Nanobody variants against an ABM domain-containing protein

The target is an ABM domain-containing protein from Actinomycetes: MFIFIDRMTVTGDLADYQRIIGRISEHMAAQPGFRTHRLYRNSKNPLEYVEIAEWENADLHKQATGQPGFREPLGELLKHATVEFATYEQVSGHDAAEVTR

The starting nanobody, numbered sequentially, is: QVQLVESGGGMVQPGGSLRLSCAASGFSLKGYFLSWVRRAPGKGPEWVSTIFEDGVVINYADSVKGRFTISRDNAKNTLYLQMNSLKPEDTALYYCAALNFGDGEFHWGQGTQVTVSS

Structure prediction before any mutation:
Amino acid sequence: MFIFIDRMTVTGDLADYQRIIGRISEHMAAQPGFRTHRLYRNSKNPLEYVEIAEWENADLHKQATGQPGFREPLGELLKHATVEFATYEQVSGHDAAEVTR
Amino acid sequence: QVQLVESGGGMVQPGGSLRLSCAASGFSLKGYFLSWVRRAPGKGPEWVSTIFEDGVVINYADSVKGRFTISRDNAKNTLYLQMNSLKPEDTALYYCAALNFGDGEFHWGQGTQVTVSS
């Protein structure tokens, strides 16, 4: 399990940021090896977002970031937000117990 | 060690010009997107401009468009920012960043101060 975490601070128009990040997320969700994506907003700072993406492996993630569908909207994103990112490997995890109806 | 070092900052009068440099050592800038980001006193970071690994400029922040020009010289392993028609609101600490989204590599410089005042 390969994890990409991106902290973004919105510096431009918020509506444009949301539209552009949506375009990027839609493209990435269609790529081979994509598992999950979640976008969070800081509850005390509405201009701060954290994206957590899970991928099957690093190679498939790297291939996805090489596509025009990532590169082109990334250019527009950087007009509207700063980014800081790193990659992680999952160490442990727990899910809620399944509820039977 | 891997590092980015900015230089070329200083004091300048309104309407003046400065050229910032960001030199990489310990790694090659080839394959990286390169950005300039600035932080004015008491404010958060503001993106200025980004240039792709092949020299294609993405864009500029509206506040600097038409006045600032980003460029790179891969042979010298250096990023540049030409700043013309400087205004007091351009006063900030200017950082360069090298971004490789695919490999998850991200490097910052320490910044160079630009002060625009008469």
């Amino acid at each position: 399990m390969f994890i990409f975490i991106d902290r973004m601070t919105v510096t431009g128009d918020l509506a444009d940021y949301q539209r552009i990040i949506g375009r990027i997320s839609e493209h990435m969700a269609a790529q081979p090896g994509f598992r999950t994506h979640r976008l969070y907003r800081n509850s005390k700072n509405p201009l701060e977002y954290v994206e957590i993406a899970e991928w099957e492996n690093a190679d498939l993630h790297k291939q996805a970031t090489g596509q025009p569908g990532f590169r082109e909207p990334l250019g527009e994103l950087l007009k509207h937000a700063t980014v800081e990112f790193a990659t992680y490997e999952q160490v442990s995890g727990h899910d809620a117990a399944e509820v039977t109806r | 060690q891997v590092q980015l070092v900015e230089s070329g900052g200083g004091m300048v009068q309104p309407g003046g010009s400065l050229r910032l440099s960001c030199a990489a050592s310990g790694f090659s800038l080839k394959g990286y997107f390169l950005s300039w980001v600035r932080r004015a006193p008491g404010k958060g970071p503001e993106w200025v401009s980004t240039i792709f690994e092949d020299g294609v400029v993405i864009n500029y922040a509206d506040s600097v468009k038409g006045r600032f020009t980003i460029s790179r010289d891969n042979a010298k392993n250096t990023l540049y920012l030409q700043m013309n028609s400087l205004k007091p609101e351009d006063t900030a600490l200017y950082y360069c960043a090298a971004l490789n989204f695919g490999d998850g590599e991200f490097h910052w410089g320490q910044g160079t101060q630009v002060t625009v005042s008469s």

All structures and binding effects here are computed rather than measured.

What does I58L do in CDR2? Predicted affinity stays about the same. Leucine keeps isoleucine's contact with target G75 and adds L74, while binder D62 gains a salt bridge to target K79. The extra contacts bring no clear benefit, so the starting design remains the template, the best design so far.

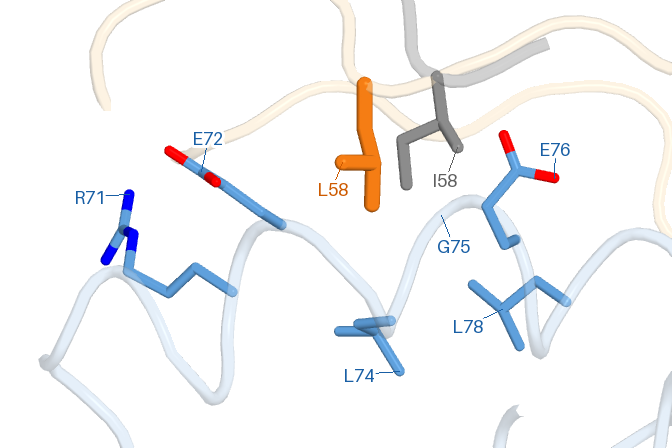
I58L near target L74 and G75, with the old side chain gray, the new one orange and target residues blue. Only one of the repeated predictions is pictured each time, with dashes for its possible hydrogen bonds; the text goes by what most predictions agree on, which may be fewer bonds.

How does T50N/L99F fare? The pair is expected to reduce affinity. In CDR2, the more polar asparagine gives up threonine's packing against target L78, while in CDR3, phenylalanine meets target F85 as leucine did. Binder F106 also loses target V83. Either mutation could be responsible.

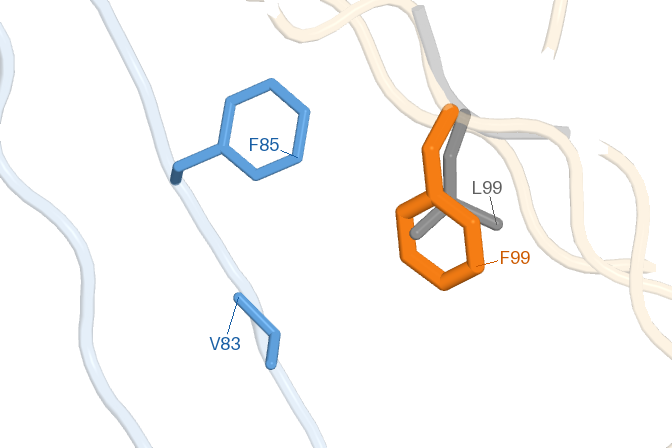
L99F beside target V83 and F85.

What about F33I in CDR1? Predicted affinity rises, and this variant becomes the template. Phenylalanine rested against target L74, whereas isoleucine only grazes L74 and L78. Binder L99, however, now reaches target L78 and V83, so the smaller side chain may let it settle into that hydrophobic patch.

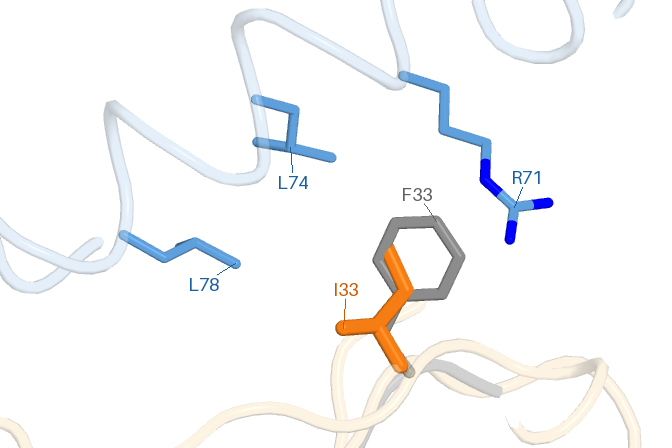
F33I with target R71, L74 and L78.

What happens with F106K in CDR3? Predicted affinity falls. Lysine trades the ring's packing against target E84 and F85 for a hydrogen bond to the F85 backbone, and binder L99 loses its newly gained contacts. The bond apparently cannot repay the lost packing.

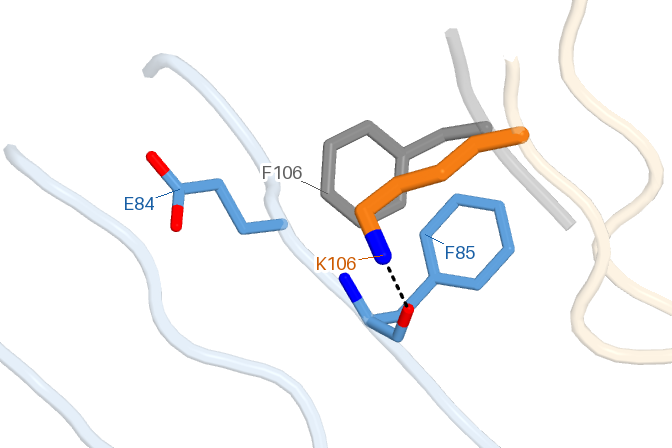
F106K next to target E84 and F85.

Does V56D/D103L change anything? Expected affinity holds roughly level. In CDR2, aspartate turns a glancing contact with target R71 into a salt bridge, though binder D54 loses its own bridge to that arginine. In CDR3, leucine removes the salt bridge to target K62. Gains and losses may cancel, and the template is unchanged.

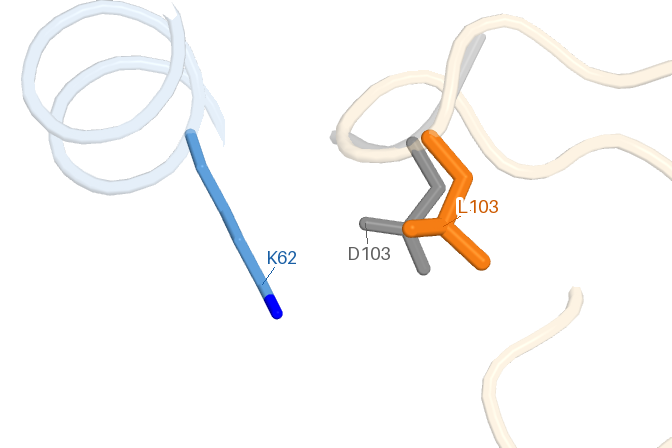
D103L and target K62.

What comes of reversing a CDR3 charge with E105R? Predicted affinity hardly moves, and the mutation is not kept. Both side chains merely brush target F85, which may be why their charge matters so little.

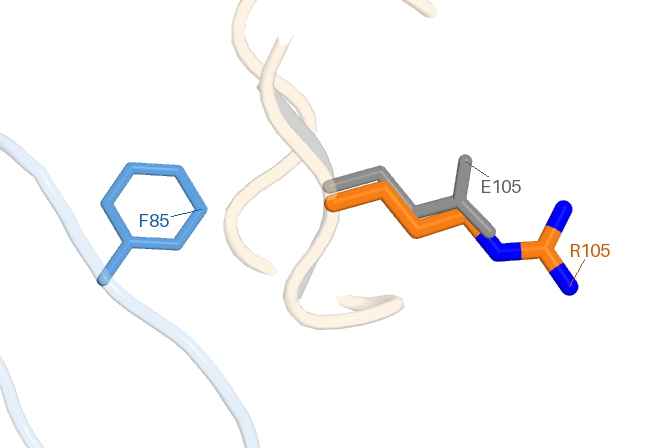
E105R near target F85.

How does the CDR3 mutation F101Q turn out? It is expected to reduce affinity sharply. Phenylalanine sits among target T65, F70, L74, V83 and F85, while the glutamine variant cannot be placed reliably on the target. A polar amide probably makes a poor substitute for a ring in this largely hydrophobic pocket.

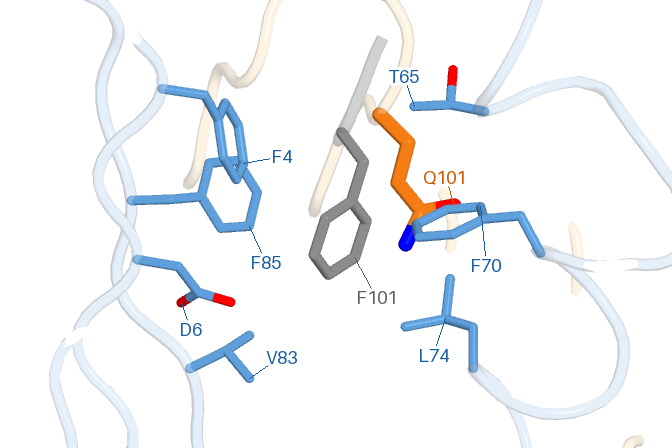
F101Q laid onto the template's pose, with target F70, L74, V83 and F85.

What does D103W bring? Predicted affinity drops. Tryptophan lies against target A58 and K62 but cannot pair with the lysine's charge as aspartate did. Binder G102 gains a backbone hydrogen bond to target H61, yet binder L99 loses target L78 and V83, suggesting that the bulky ring also shifts the loop.

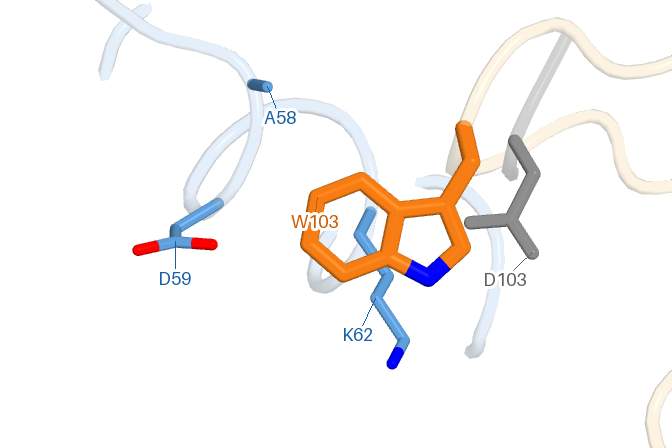
D103W with target A58, D59 and K62.

And F52V/E105D? Predicted affinity falls steeply. In CDR2, phenylalanine lay against target R71, which the shorter valine scarcely reaches, and the salt bridge from binder D54 to that arginine disappears. Position 105 stays peripheral and tolerated arginine earlier, so F52V is the likelier cause, though this trial does not isolate it.

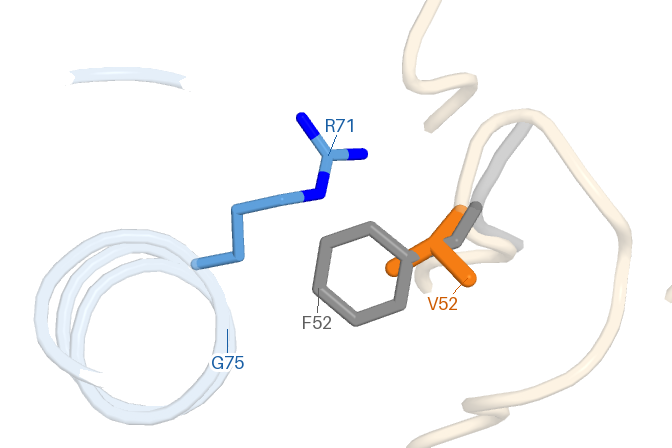
F52V near target R71 and G75.

What is the effect of G102Y in CDR3? A large loss of affinity is predicted. Glycine skims target H61, K62 and T65, while tyrosine presses against A58 and K62. The added contacts do not explain the loss, but the loop may need glycine's small size or backbone freedom beside this helix.

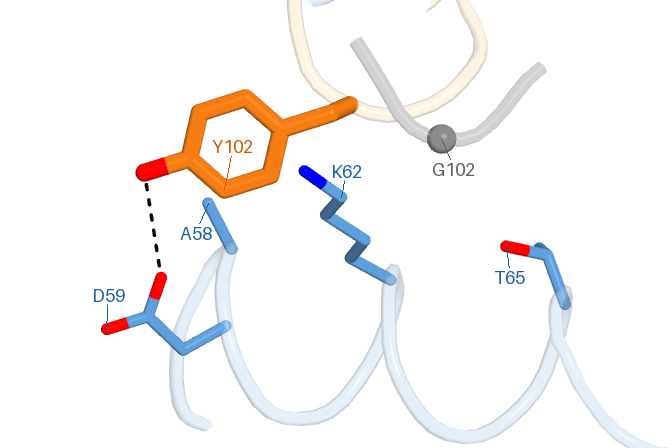
G102Y with target A58, K62 and T65.

Where does F101G lead? Expected affinity falls far below the template's. Glycine leaves no side chain to fill the space among target F70, L74 and F85, and no dependable bound arrangement emerges. This suggests that the missing ring matters even when no polar group takes its place.

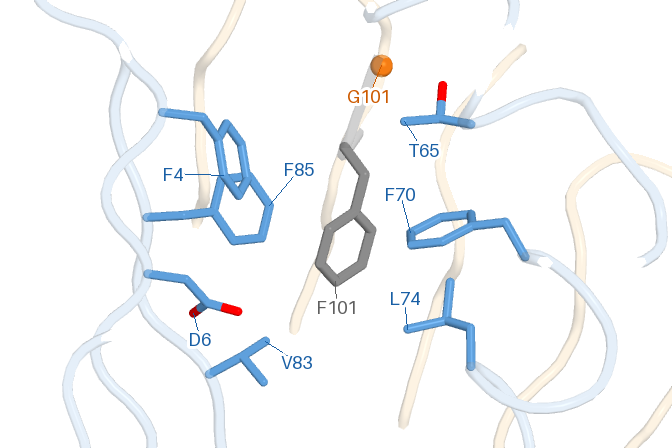
F101G overlaid on the template's pose, with target F70, L74 and F85.

How do the mutations L29I/F106L work together? They are expected to enhance affinity, and both enter the template. Position 29 in CDR1 has no lasting target contact with either side chain, and leucine at 106 preserves the packing against target E84 and F85. Binder F52 gains target L74 and G75, while binder L99 loses target L78. The interface seems to readjust, but neither mutation can take the credit alone.

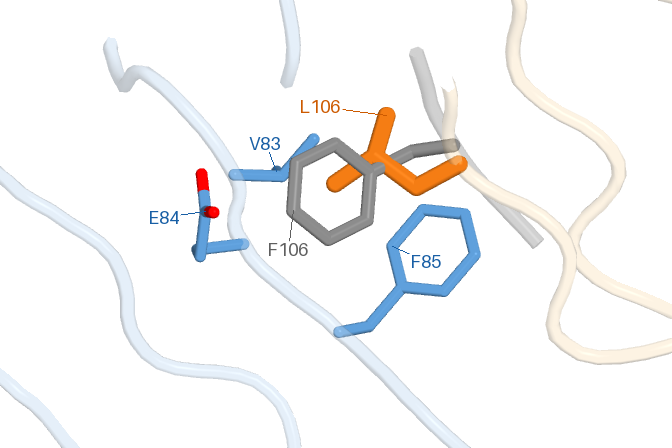
F106L beside target V83, E84 and F85.

What does F101D do to this template? Predicted affinity plunges. The ring's contacts with target F70, L74 and F85 give way to a complex that cannot be modelled with confidence. Burying a carboxylate among those nonpolar side chains is likely to be costly.

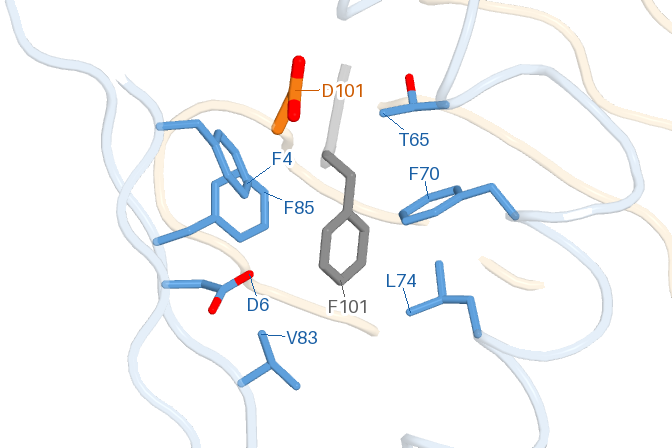
F101D with target D6, F70, L74 and F85.

What follows from F101A/L106D? The combination is expected to reduce affinity greatly, and the binder's placement becomes uncertain. Alanine is probably too short to span target F70, L74 and F85, while aspartate would put a negative charge near target E84. The other results at 101 suggest that losing the ring could be enough.

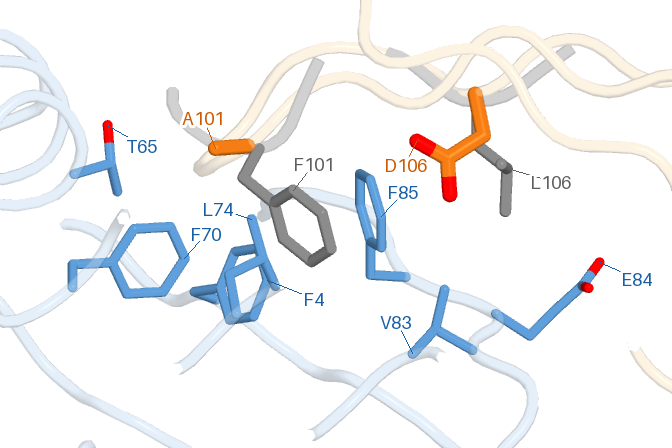
F101A/L106D laid onto the template's pose, with target F70, L74, E84 and F85.

How about F101H/G104R? Predicted affinity is much lower. Histidine retains the contacts with target F70, L74 and F85, but is more polar than phenylalanine. Where glycine made only light contact, arginine meets target F2, F4, H61 and F85 and forms a salt bridge with D6. Meanwhile, framework P45 loses target T82, and framework W108 its hydrogen bond to target E84. Buried polarity or a displaced binder could outweigh the additions.

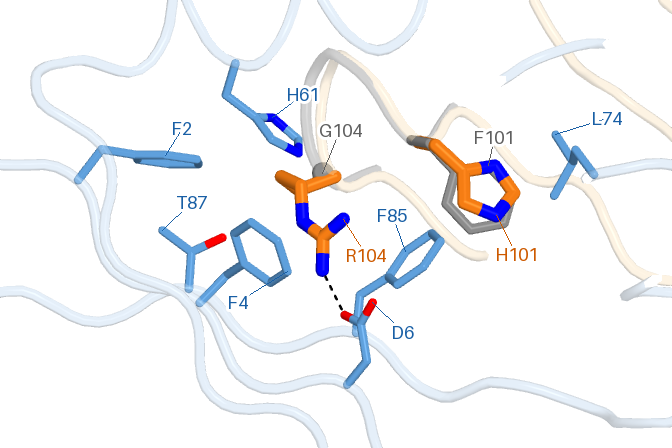
F101H/G104R among target F2, F4, D6, H61, L74 and F85.

What results from E53Q/G102H? Computed affinity drops heavily. Neutral glutamine in CDR2 loses the salt bridge to target R71. Histidine leans on target K62, which glycine only grazed, and binder D103 loses its bridge to that lysine. Both broken charge pairs may contribute, as may the loss of glycine.

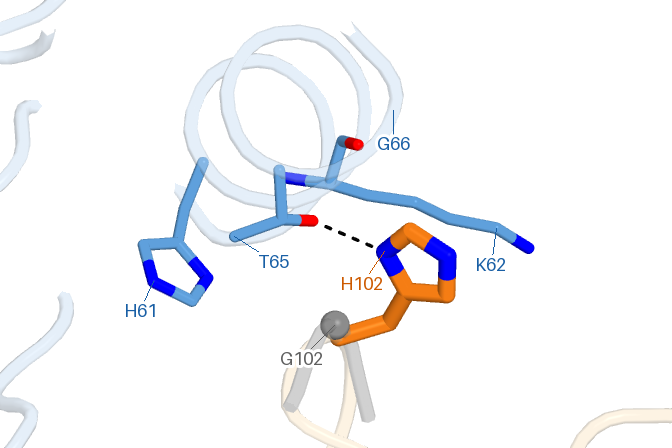
G102H near target H61, K62 and T65.

What does L106S do? It is expected to enhance affinity greatly, and the variant becomes the template. Leucine lay against target E84 and F85, whereas serine keeps the F85 contact and hydrogen bonds to its backbone. Binder I33, V37 and P45 gain packing against target L74, T82 and T9, respectively. Lysine also bonded to that backbone without benefit, so serine's advantage may lie in making the bond while allowing a close fit.

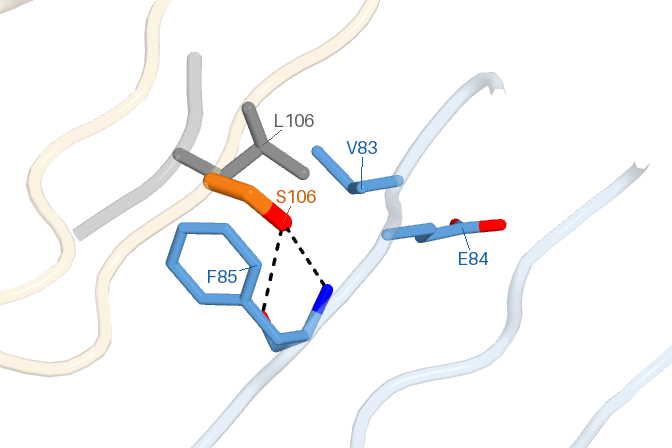
L106S beside target V83, E84 and F85.

The best design overall carries L29I/F33I/F106S relative to the start, with far higher predicted affinity and a confidently modelled interface: QVQLVESGGGMVQPGGSLRLSCAASGFSIKGYILSWVRRAPGKGPEWVSTIFEDGVVINYADSVKGRFTISRDNAKNTLYLQMNSLKPEDTALYYCAALNFGDGESHWGQGTQVTVSS

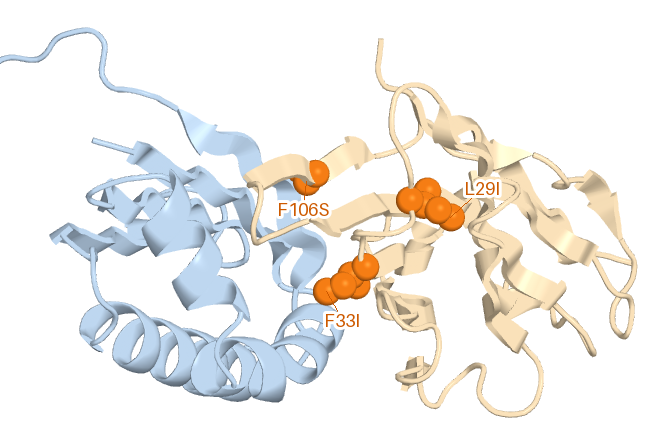
The final complex, with the target pale blue, the binder pale orange and side chains that differ from the start as orange spheres.

Against this target, the predictions favor a hydrophobic center, with binder F101 against target F70, L74 and F85, and binder L99 against target L78, V83 and F85. Nearby, they prefer isoleucine to phenylalanine at binder position 33, and a small hydrogen-bonding serine at 106, facing the target's strand. Framework V37, P45, W47 and W108 extend the modelled interface, although no trial varies them.

At the edges, the favored design pairs acidic E53 and D103 with target R71 and K62, and keeps an aromatic residue at 52 and glycine at 102. The evidence for 52 and 53 comes only from paired mutations, while 58 and 105 each tolerate a substitution. The predictions argue against replacing F101 with small, polar or charged residues, against bulky rings at 102 or 103, and against lysine at 106.